# Recognizing a Loop Arginine in an AlpA Family Protein

An arginine sits in a loop between two short strands of the target, an AlpA family phage regulatory protein from Gluconobacter, offering a partner both a positive charge and a long hydrocarbon stalk. Here a 91-residue minibinder is mutated against this site, and each mutant is compared with the running best. All structures and binding outcomes come from computational prediction, and none has been measured.

Target sequence: MFEMSETLDQLLTAQEVAGKLRTTQSNLYRKIKAGRFPAPIQLSVRCVRWRESDVVRWLNSLPTSAPSEADLETA

Starting binder: SNEDDEEMDKIADEEGVTDPRVKLMFRIAMKLAFKKGILPMPEDKKEILRKLKKSGKPITPKTMAEAVKEVFPDVPDNLEEEIEEKLKKNQ

Here is the predicted structure of the unmutated complex.
Amino acid sequence: MFEMSETLDQLLTAQEVAGKLRTTQSNLYRKIKAGRFPAPIQLSVRCVRWRESDVVRWLNSLPTSAPSEADLETA
Amino acid sequence: SNEDDEEMDKIADEEGVTDPRVKLMFRIAMKLAFKKGILPMPEDKKEILRKLKKSGKPITPKTMAEAVKEVFPDVPDNLEEEIEEKLKKNQ
């Protein structure tokens, strides 16, 4: 049996997202502010979540060109 | 990370909060909030520090947790205890 994605779509915290991207809270905030990351689900005041599927889709949309040193510093 | 610590220390300096022990406590509090699913914005961090200064109370894990709870109502009720535990590990 071939299973693609039968688990529930998990809601991730900002910390979990930053971990997946191997980045900092500050850098994640800058991506969100600049519109370079999916908008979060707001559960309440500053309490935000992302669907894991949306984060994975965003990651898969990133270019795979040969990186420059600048690209590596921003990734 | 050093970048997140530097940003929080910069905000604290801008708000006139220069005591290293208070800066450490503030960093711990913000990291704990972040772990619990809060995404603190720079303006929220400034508001917490301003509330602490206006209170005139000594800045302790208790008063820090109270100020954080006023700005982020969804932080866990045990924030004071978690701050205390993290401070002990940094001694």

The arginine is the target's R46. In the starting complex, the binder's I38, M41, D44 and F72 pack around it, while E43 and D44 form salt bridges with it. The binder's loop from G37 to M41 runs along the target's strand at C47 to R49. Elsewhere, the binder's first helix meets the target's T24 to R30, and its second helix rests near the target's A14 and Q15.

## 1. M41→K/K45→I

The binder's loop residue M41 packs against the target's Y29 and R46, while K45, in the third helix, only grazes the target's Q25. The M41→K/K45→I mutant shows greatly reduced predicted binding. No reliable complex emerges, and the starting design remains the running best. A lysine beside R46 would bring like charges together, a plausible cause, although K45→I may contribute.

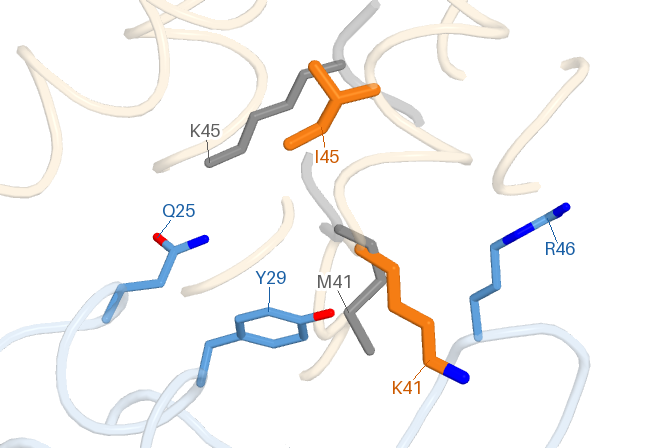
M41→K/K45→I near the target's Q25, Y29 and R46, with old side chains in gray, new ones in orange and target residues in blue. These views use one predicted model apiece and draw its polar contacts as dashes; some don't hold up in repeat predictions, and the text doesn't count them.

## 2. G37→Y/K45→I

The binder's G37 uses its backbone to hydrogen-bond with the target's V48 and R49, and K45 lies at the edge of the interface. The predicted effect of this pair is strongly unfavorable. The mutant has no well-defined placement and is dropped. Tyrosine may crowd the close backbone approach that glycine allows, but K45→I is again present and could share the blame.

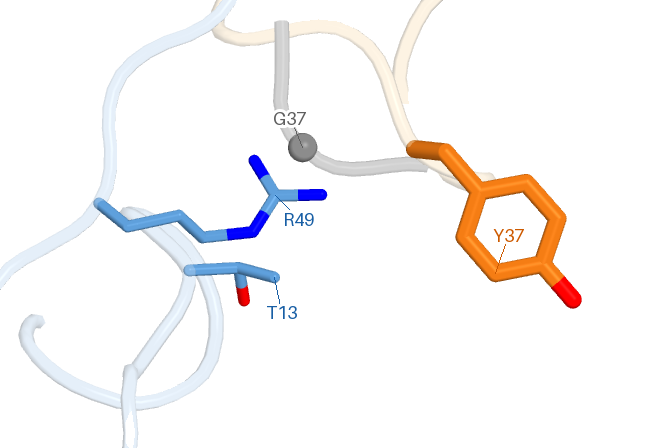
G37→Y beside the target's T13 and R49.

## 3. K35→L/L39→V/D44→N

K35, in the binder's second helix, lies against the target's Q15. L39 packs on A14 and V48 and bonds backbone to backbone with R46, whose charge D44 pairs with. With these mutations, the binder is expected to rank far below the running best, and its docking becomes uncertain. Valine shortens a nonpolar anchor and asparagine gives up a salt bridge; either could be costly, as could the change at K35.

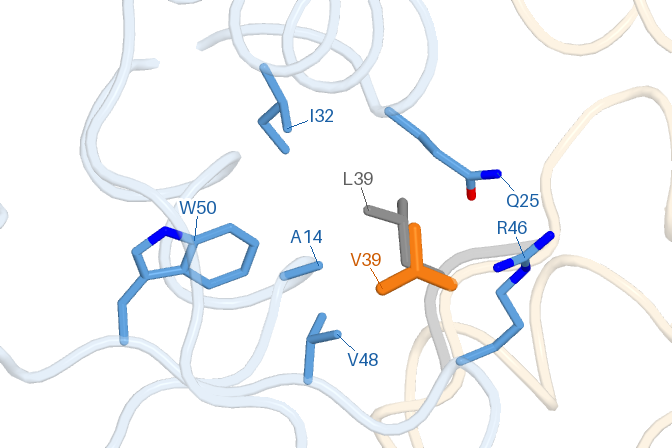
L39→V overlaid on the earlier design's pose, among the target's A14, Q25, I32, R46, V48 and W50.

## 4. D4→N/F34→Y

D4, in the binder's first helix, hydrogen-bonds to the target's backbone at Q25 and S26 and to the S26 side chain. F34, in the second helix, packs against the target's A14, Q15 and Q25. Together, these mutations are predicted to disfavor binding strongly. No dependable pose is found, so this mutant cannot show whether the lost charge or the added hydroxyl is responsible.

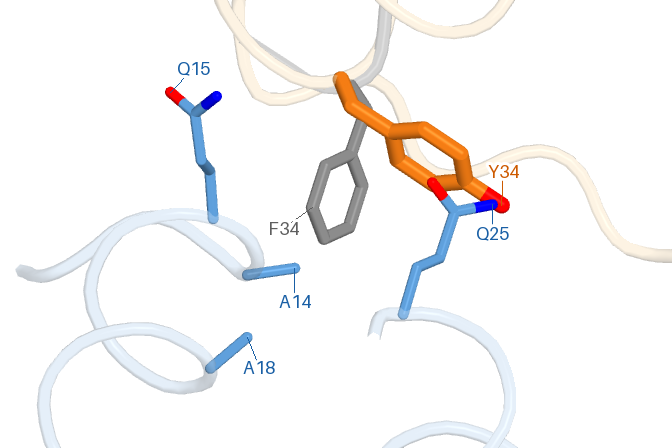
F34→Y overlaid on the earlier design's pose, with the target's A14, Q15, A18 and Q25.

## 5. F34→Y

Here the only change is to the binder's ring that lies on the target's A14, Q15 and Q25. Given F34→Y, the binder is predicted to bind better, and this mutant becomes the running best.

Tyrosine keeps the packing and adds a hydrogen bond to the backbone of A14, which probably explains the gain. The binder's L39 also comes to pack against Q25. The result points to D4→N as the liability in mutant 4: a charged carboxylate likely suits the backbone NH groups near the start of the target's helix better than a neutral amide does.

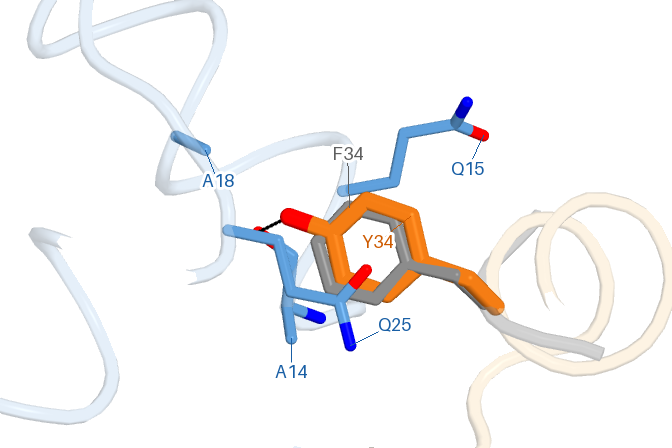
F34→Y with the target's A14, Q15, A18 and Q25.

## 6. P40→G/F72→I

Both positions lie in binder loops, where P40 brushes the target's Q25 and F72 packs against R46. The P40→G/F72→I mutant shows much weaker predicted binding and no trustworthy pose. Glycine may loosen a loop that proline holds in shape, and branched isoleucine may cover the arginine poorly. The two effects cannot be separated.

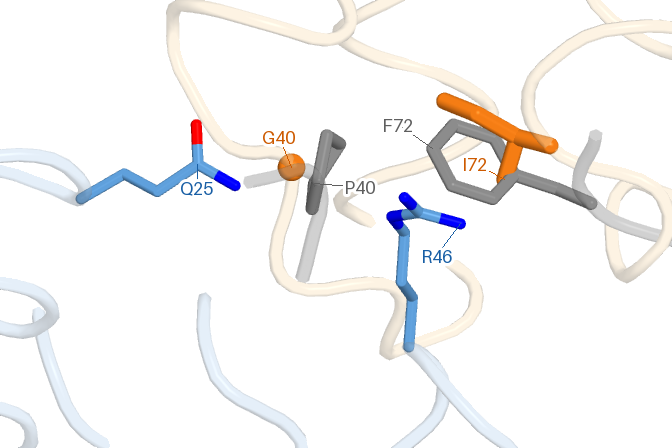
P40→G/F72→I near the target's Q25 and R46.

## 7. E3→L/D4→E

In the binder's first helix, E3 hydrogen-bonds to the target's T24, packs on T24 and S26, and forms a salt bridge with R30. D4 bonds to Q25 and S26. The computed verdict on this pair is highly unfavorable, with no convincing complex. Leucine can make neither of E3's polar interactions, and glutamate, though still acidic, may overreach the site that aspartate fits.

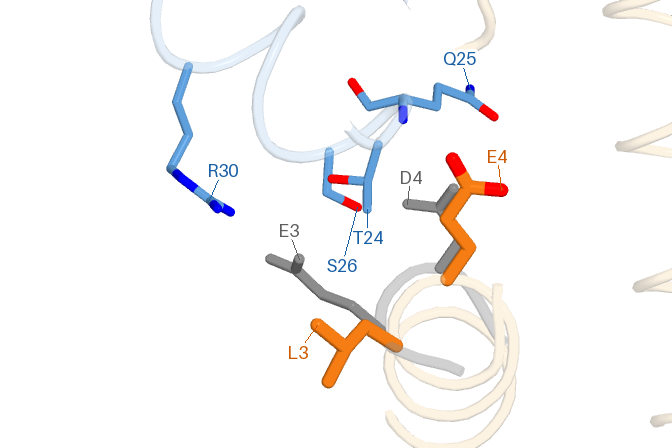
E3→L/D4→E overlaid on the earlier design's pose, facing the target's T24, Q25, S26 and R30.

## 8. Y34→F/M41→R/D74→E

The binder's Y34 bonds to the backbone of the target's A14, M41 lies on Y29 and R46, and the loop residue D74 bonds to S44. So mutated, the binder is predicted to rank well below the running best.

E74 keeps the S44 bond, but F34 loses the A14 bond while adding packing on A18. R41 still touches Y29 and now places a positive charge beside R46. The binder's I38 and E43 lose their hold on R46 and L39 leaves Q25, although E7 gains a bond to S26. Repulsion at position 41 is a likely contributor, consistent with the lysine in mutant 1.

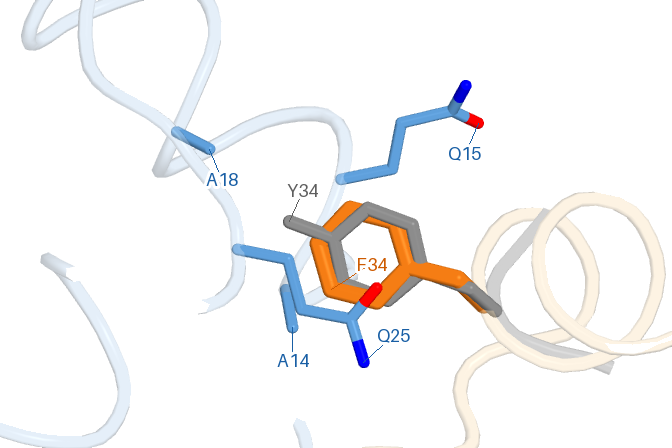
Y34→F with the target's A14, Q15, A18 and Q25.

## 9. E3→H/Y34→E

The binder's E3 engages the target's T24, S26 and R30, and Y34 covers A14, Q15 and Q25. In the prediction, these mutations weigh heavily against binding, leaving the complex unresolved. Histidine is a poor substitute for an acid opposite R30, and glutamate lacks the broad face of a ring. Either loss might account for the result.

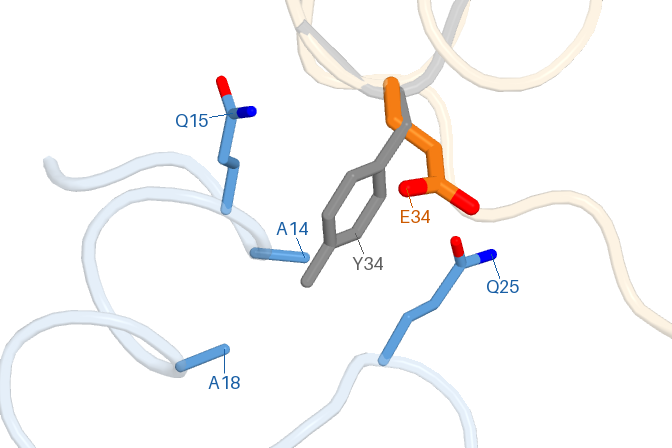
Y34→E overlaid on the earlier design's pose, with the target's A14, Q15, A18 and Q25.

## 10. M41→I/V71→L

The binder's M41 packs on the target's Y29 and R46, while V71, in the fourth helix, has only glancing contact with V45. If the binder receives both mutations, it is predicted to bind better. This mutant becomes the running best.

I41 keeps methionine's partners, and L71 remains peripheral. The binder's E7 bonds to S26 and I38 packs on C47, while the E43 salt bridge with R46 disappears. A stiffer, uncharged side chain at 41 may sit better against the ring and the arginine's stalk, but the credit belongs to the pair.

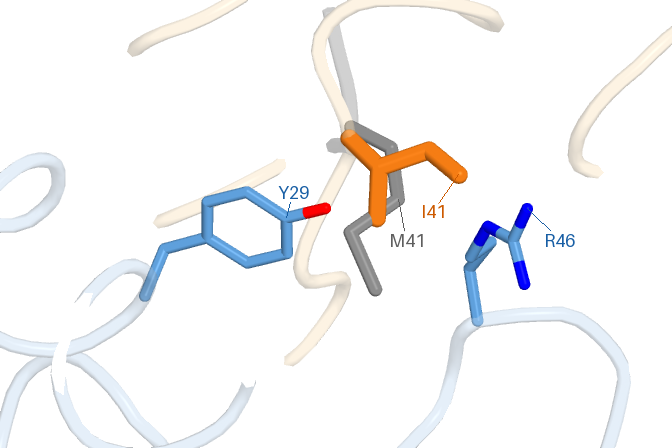
M41→I against the target's Y29 and R46.

## 11. P42→V

P42 begins the binder's third helix and packs against the target's Y29. The P42→V mutant shows a large drop in predicted binding and cannot be placed with confidence. Since valine is also nonpolar, the loss probably reflects proline's geometry: its ring stacks well on aromatic side chains and restrains the backbone where loop turns into helix.

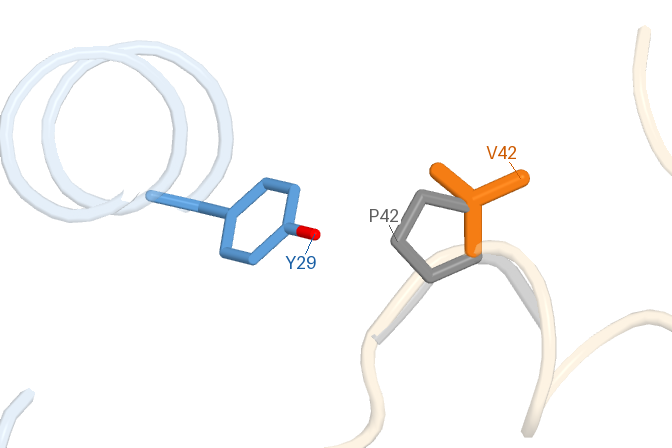
P42→V overlaid on the earlier design's pose, beside the target's Y29.

## 12. Y34→F/I38→V

The binder's Y34 bonds to the backbone of the target's A14, and the loop residue I38 packs on R46 and C47. The predicted effect of trimming both is very unfavorable.

F34 keeps its packing without the hydrogen bond. V38 reaches R46 but no longer C47, which the binder's D74 now touches. Each mutation removes only a small group, yet each costs a contact, and these losses may add up.

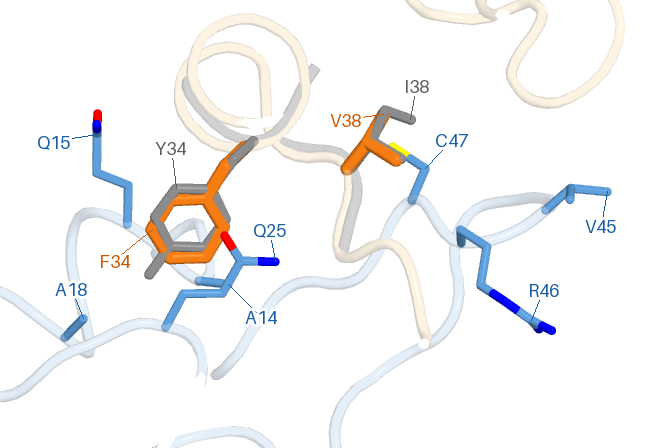
Y34→F/I38→V with the target's A14, Q15, Q25, R46 and C47.

## 13. E7→P

E7, in the binder's first helix, hydrogen-bonds to the target's S26. With E7→P, the binder is expected to fall far behind the running best, and no credible pose remains. Proline cannot make that side-chain bond and lacks the backbone NH a helix needs, so it may also distort the segment carrying E3 and D4.

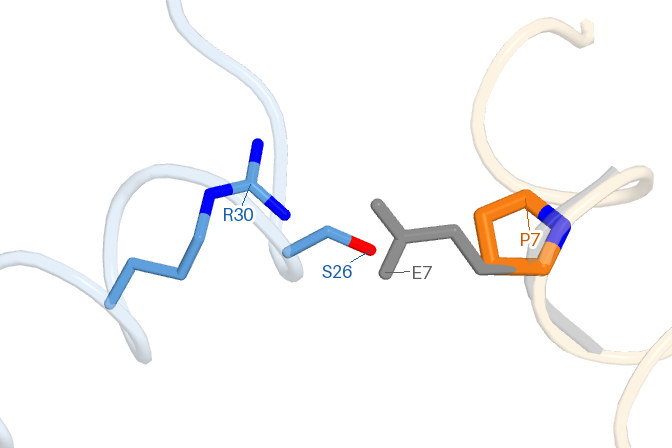
E7→P overlaid on the earlier design's pose, near the target's S26 and R30.

## 14. E7→Q/Y34→F/L71→Q

The binder's E7 and Y34 hydrogen-bond to the target's S26 and A14, respectively, and L71 skims V45. This combination is predicted to disfavor binding and is not kept.

Both hydrogen bonds vanish, the binder's L39 loses its packing on Q25, and Q71 stays marginal. The lost bonds are a reasonable explanation. Every mutant reverting to F34 has fared worse, though always with other mutations present.

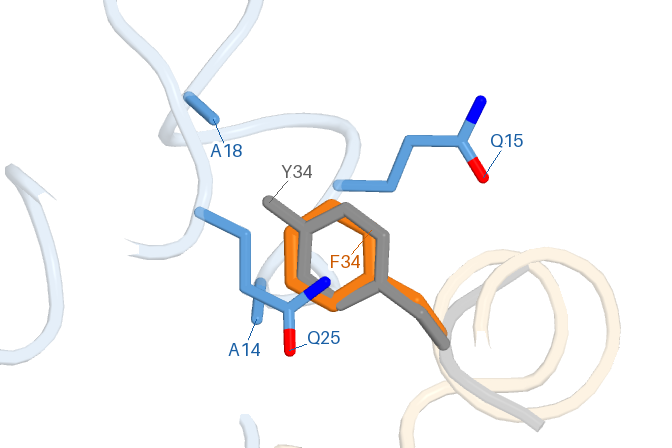
Y34→F beside the target's A14, Q15, A18 and Q25.

## 15. L39→M/L71→I

The binder's L39 packs on the target's A14, Q25 and V48 and makes a backbone bond to R46, while L71 is barely in reach of V45. Given these mutations, the binder is expected to bind about as well as before, so the running best stands.

M39 keeps A14, V48 and the backbone bond, and trades Q25 for L28, Y29 and I32. I71 remains at the margin. The wider contact brings no evident gain, perhaps because flexible methionine pays more to be held still.

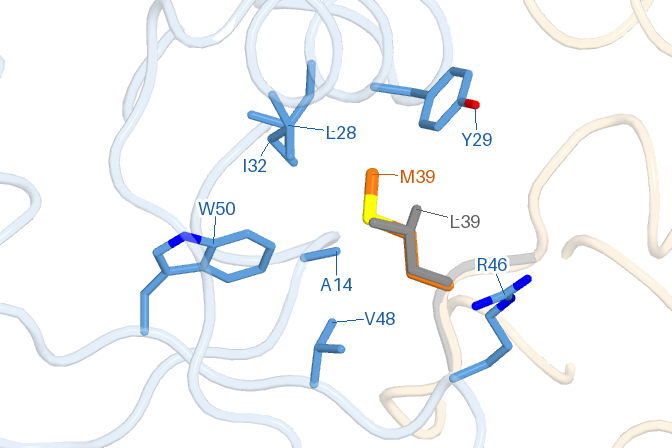
L39→M among the target's A14, L28, Y29, I32, R46, V48 and W50.

## 16. G37→E/I41→W

The binder's G37 makes backbone bonds to the target's V48 and R49, and I41 packs on Y29 and R46. The G37→E/I41→W mutant shows sharply reduced predicted binding, without a settled pose. Both mutations add bulk where the chains lie close, so crowding at either position is plausible.

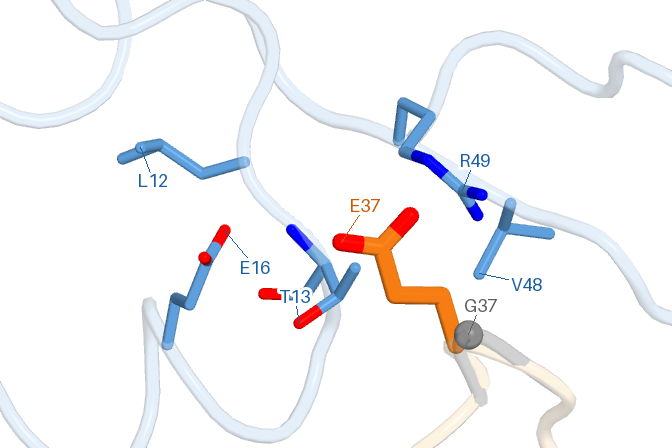
G37→E overlaid on the earlier design's pose, near the target's L12, T13, E16, V48 and R49.

## 17. M8→R/I38→F

M8, in the binder's first helix, has no lasting contact with the target, while I38 packs on the target's R46 and C47. The computed effect of this pair is favorable, and it is carried into the new running best.

R8 reaches across to hydrogen-bond with the target's Q25. F38 keeps isoleucine's partners and offers them a broader surface, of a kind that suits arginine. Either mutation could supply the gain.

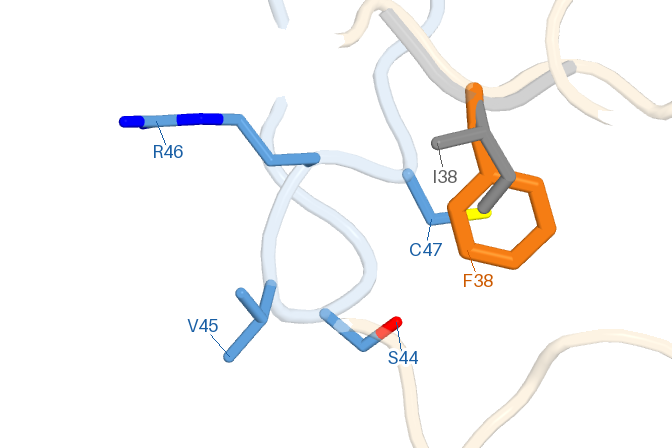
I38→F beside the target's S44, V45, R46 and C47.

## 18. K45→G/F72→M/E81→K

The binder's K45 lightly touches the target's Q25, F72 packs on R46, and E81, in the fifth helix, makes no steady contact. With these mutations, the binder is predicted to rank above the running best, which it replaces.

M72 still packs on R46, while G45 and K81 make no persistent contact. The binder's E7 exchanges its S26 bond for a salt bridge with R30, but the Y34 bond to A14 and the G37 bond to V48 are lost. These contacts do not clearly explain the gain, though they suggest that neither lost bond is indispensable.

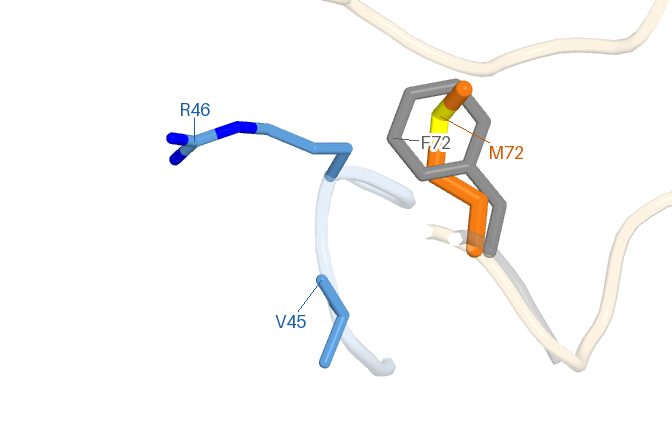
F72→M beside the target's V45 and R46.

## 19. G37→E

The binder's G37 now holds the target's R49 through its backbone. On its own, G37→E is predicted to disfavor binding severely, and no reliable complex forms. An acid near R49 might seem attractive, but the position probably needs glycine's small size or backbone freedom. That reading also fits mutants 2 and 16.

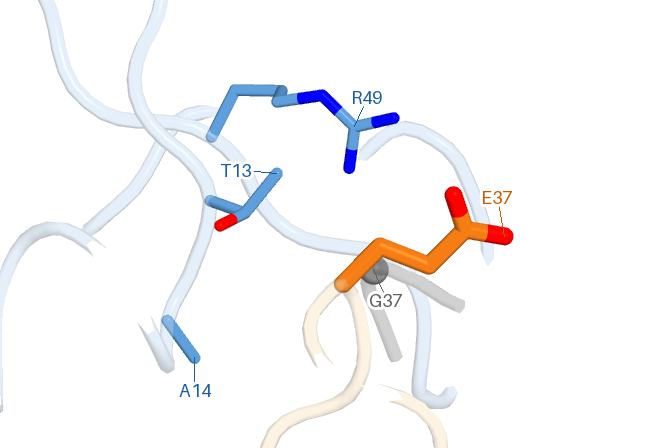
G37→E near the target's T13, A14 and R49.

## The resulting binder

The best design overall is mutant 18, which carries M8→R/F34→Y/I38→F/M41→I/K45→G/V71→L/F72→M/E81→K. It is predicted to bind far better than the starting design, and its interface is modelled with confidence.

Final binder: SNEDDEERDKIADEEGVTDPRVKLMFRIAMKLAYKKGFLPIPEDGKEILRKLKKSGKPITPKTMAEAVKELMPDVPDNLEKEIEEKLKKNQ

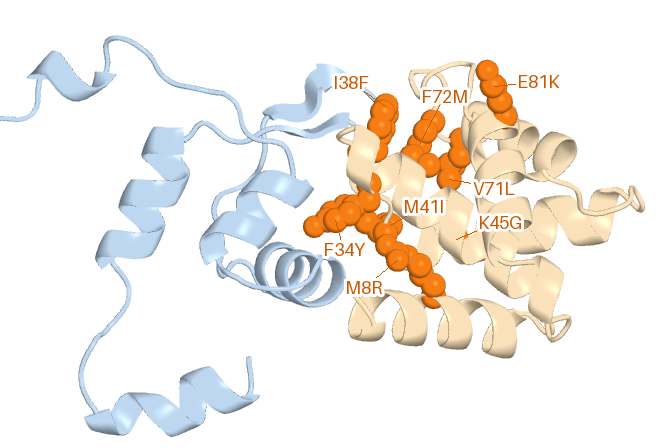
The final complex, with the target in pale blue, the binder in pale orange and side chains that differ from the start as orange spheres.

## What this target asks of a binder

The predictions favor surrounding the target's R46 with nonpolar side chains, here the binder's F38, I41 and M72, while D44 pairs with its charge. In the same stretch of the binder, they favor glycine at 37, leucine or methionine at 39 against the target's A14 and V48, and proline at 42 against Y29. Tyrosine is preferred at 34, over the target's A14, Q15 and Q25.

The target's T24 to R30 appears to want polar partners. The favored design places the binder's D4 at the backbone of Q25 and S26, E7 opposite R30, R8 at Q25 and E3 against T24. At the other edge, its D74 bonds to the target's S44.

The clearest things to avoid, each predicted to be damaging alone, are glutamate at binder position 37, valine at 42 and proline at 7. Evidence from combined mutations also argues against altering D4, placing a positive charge at 41, and shrinking the side chains at 38 or 39.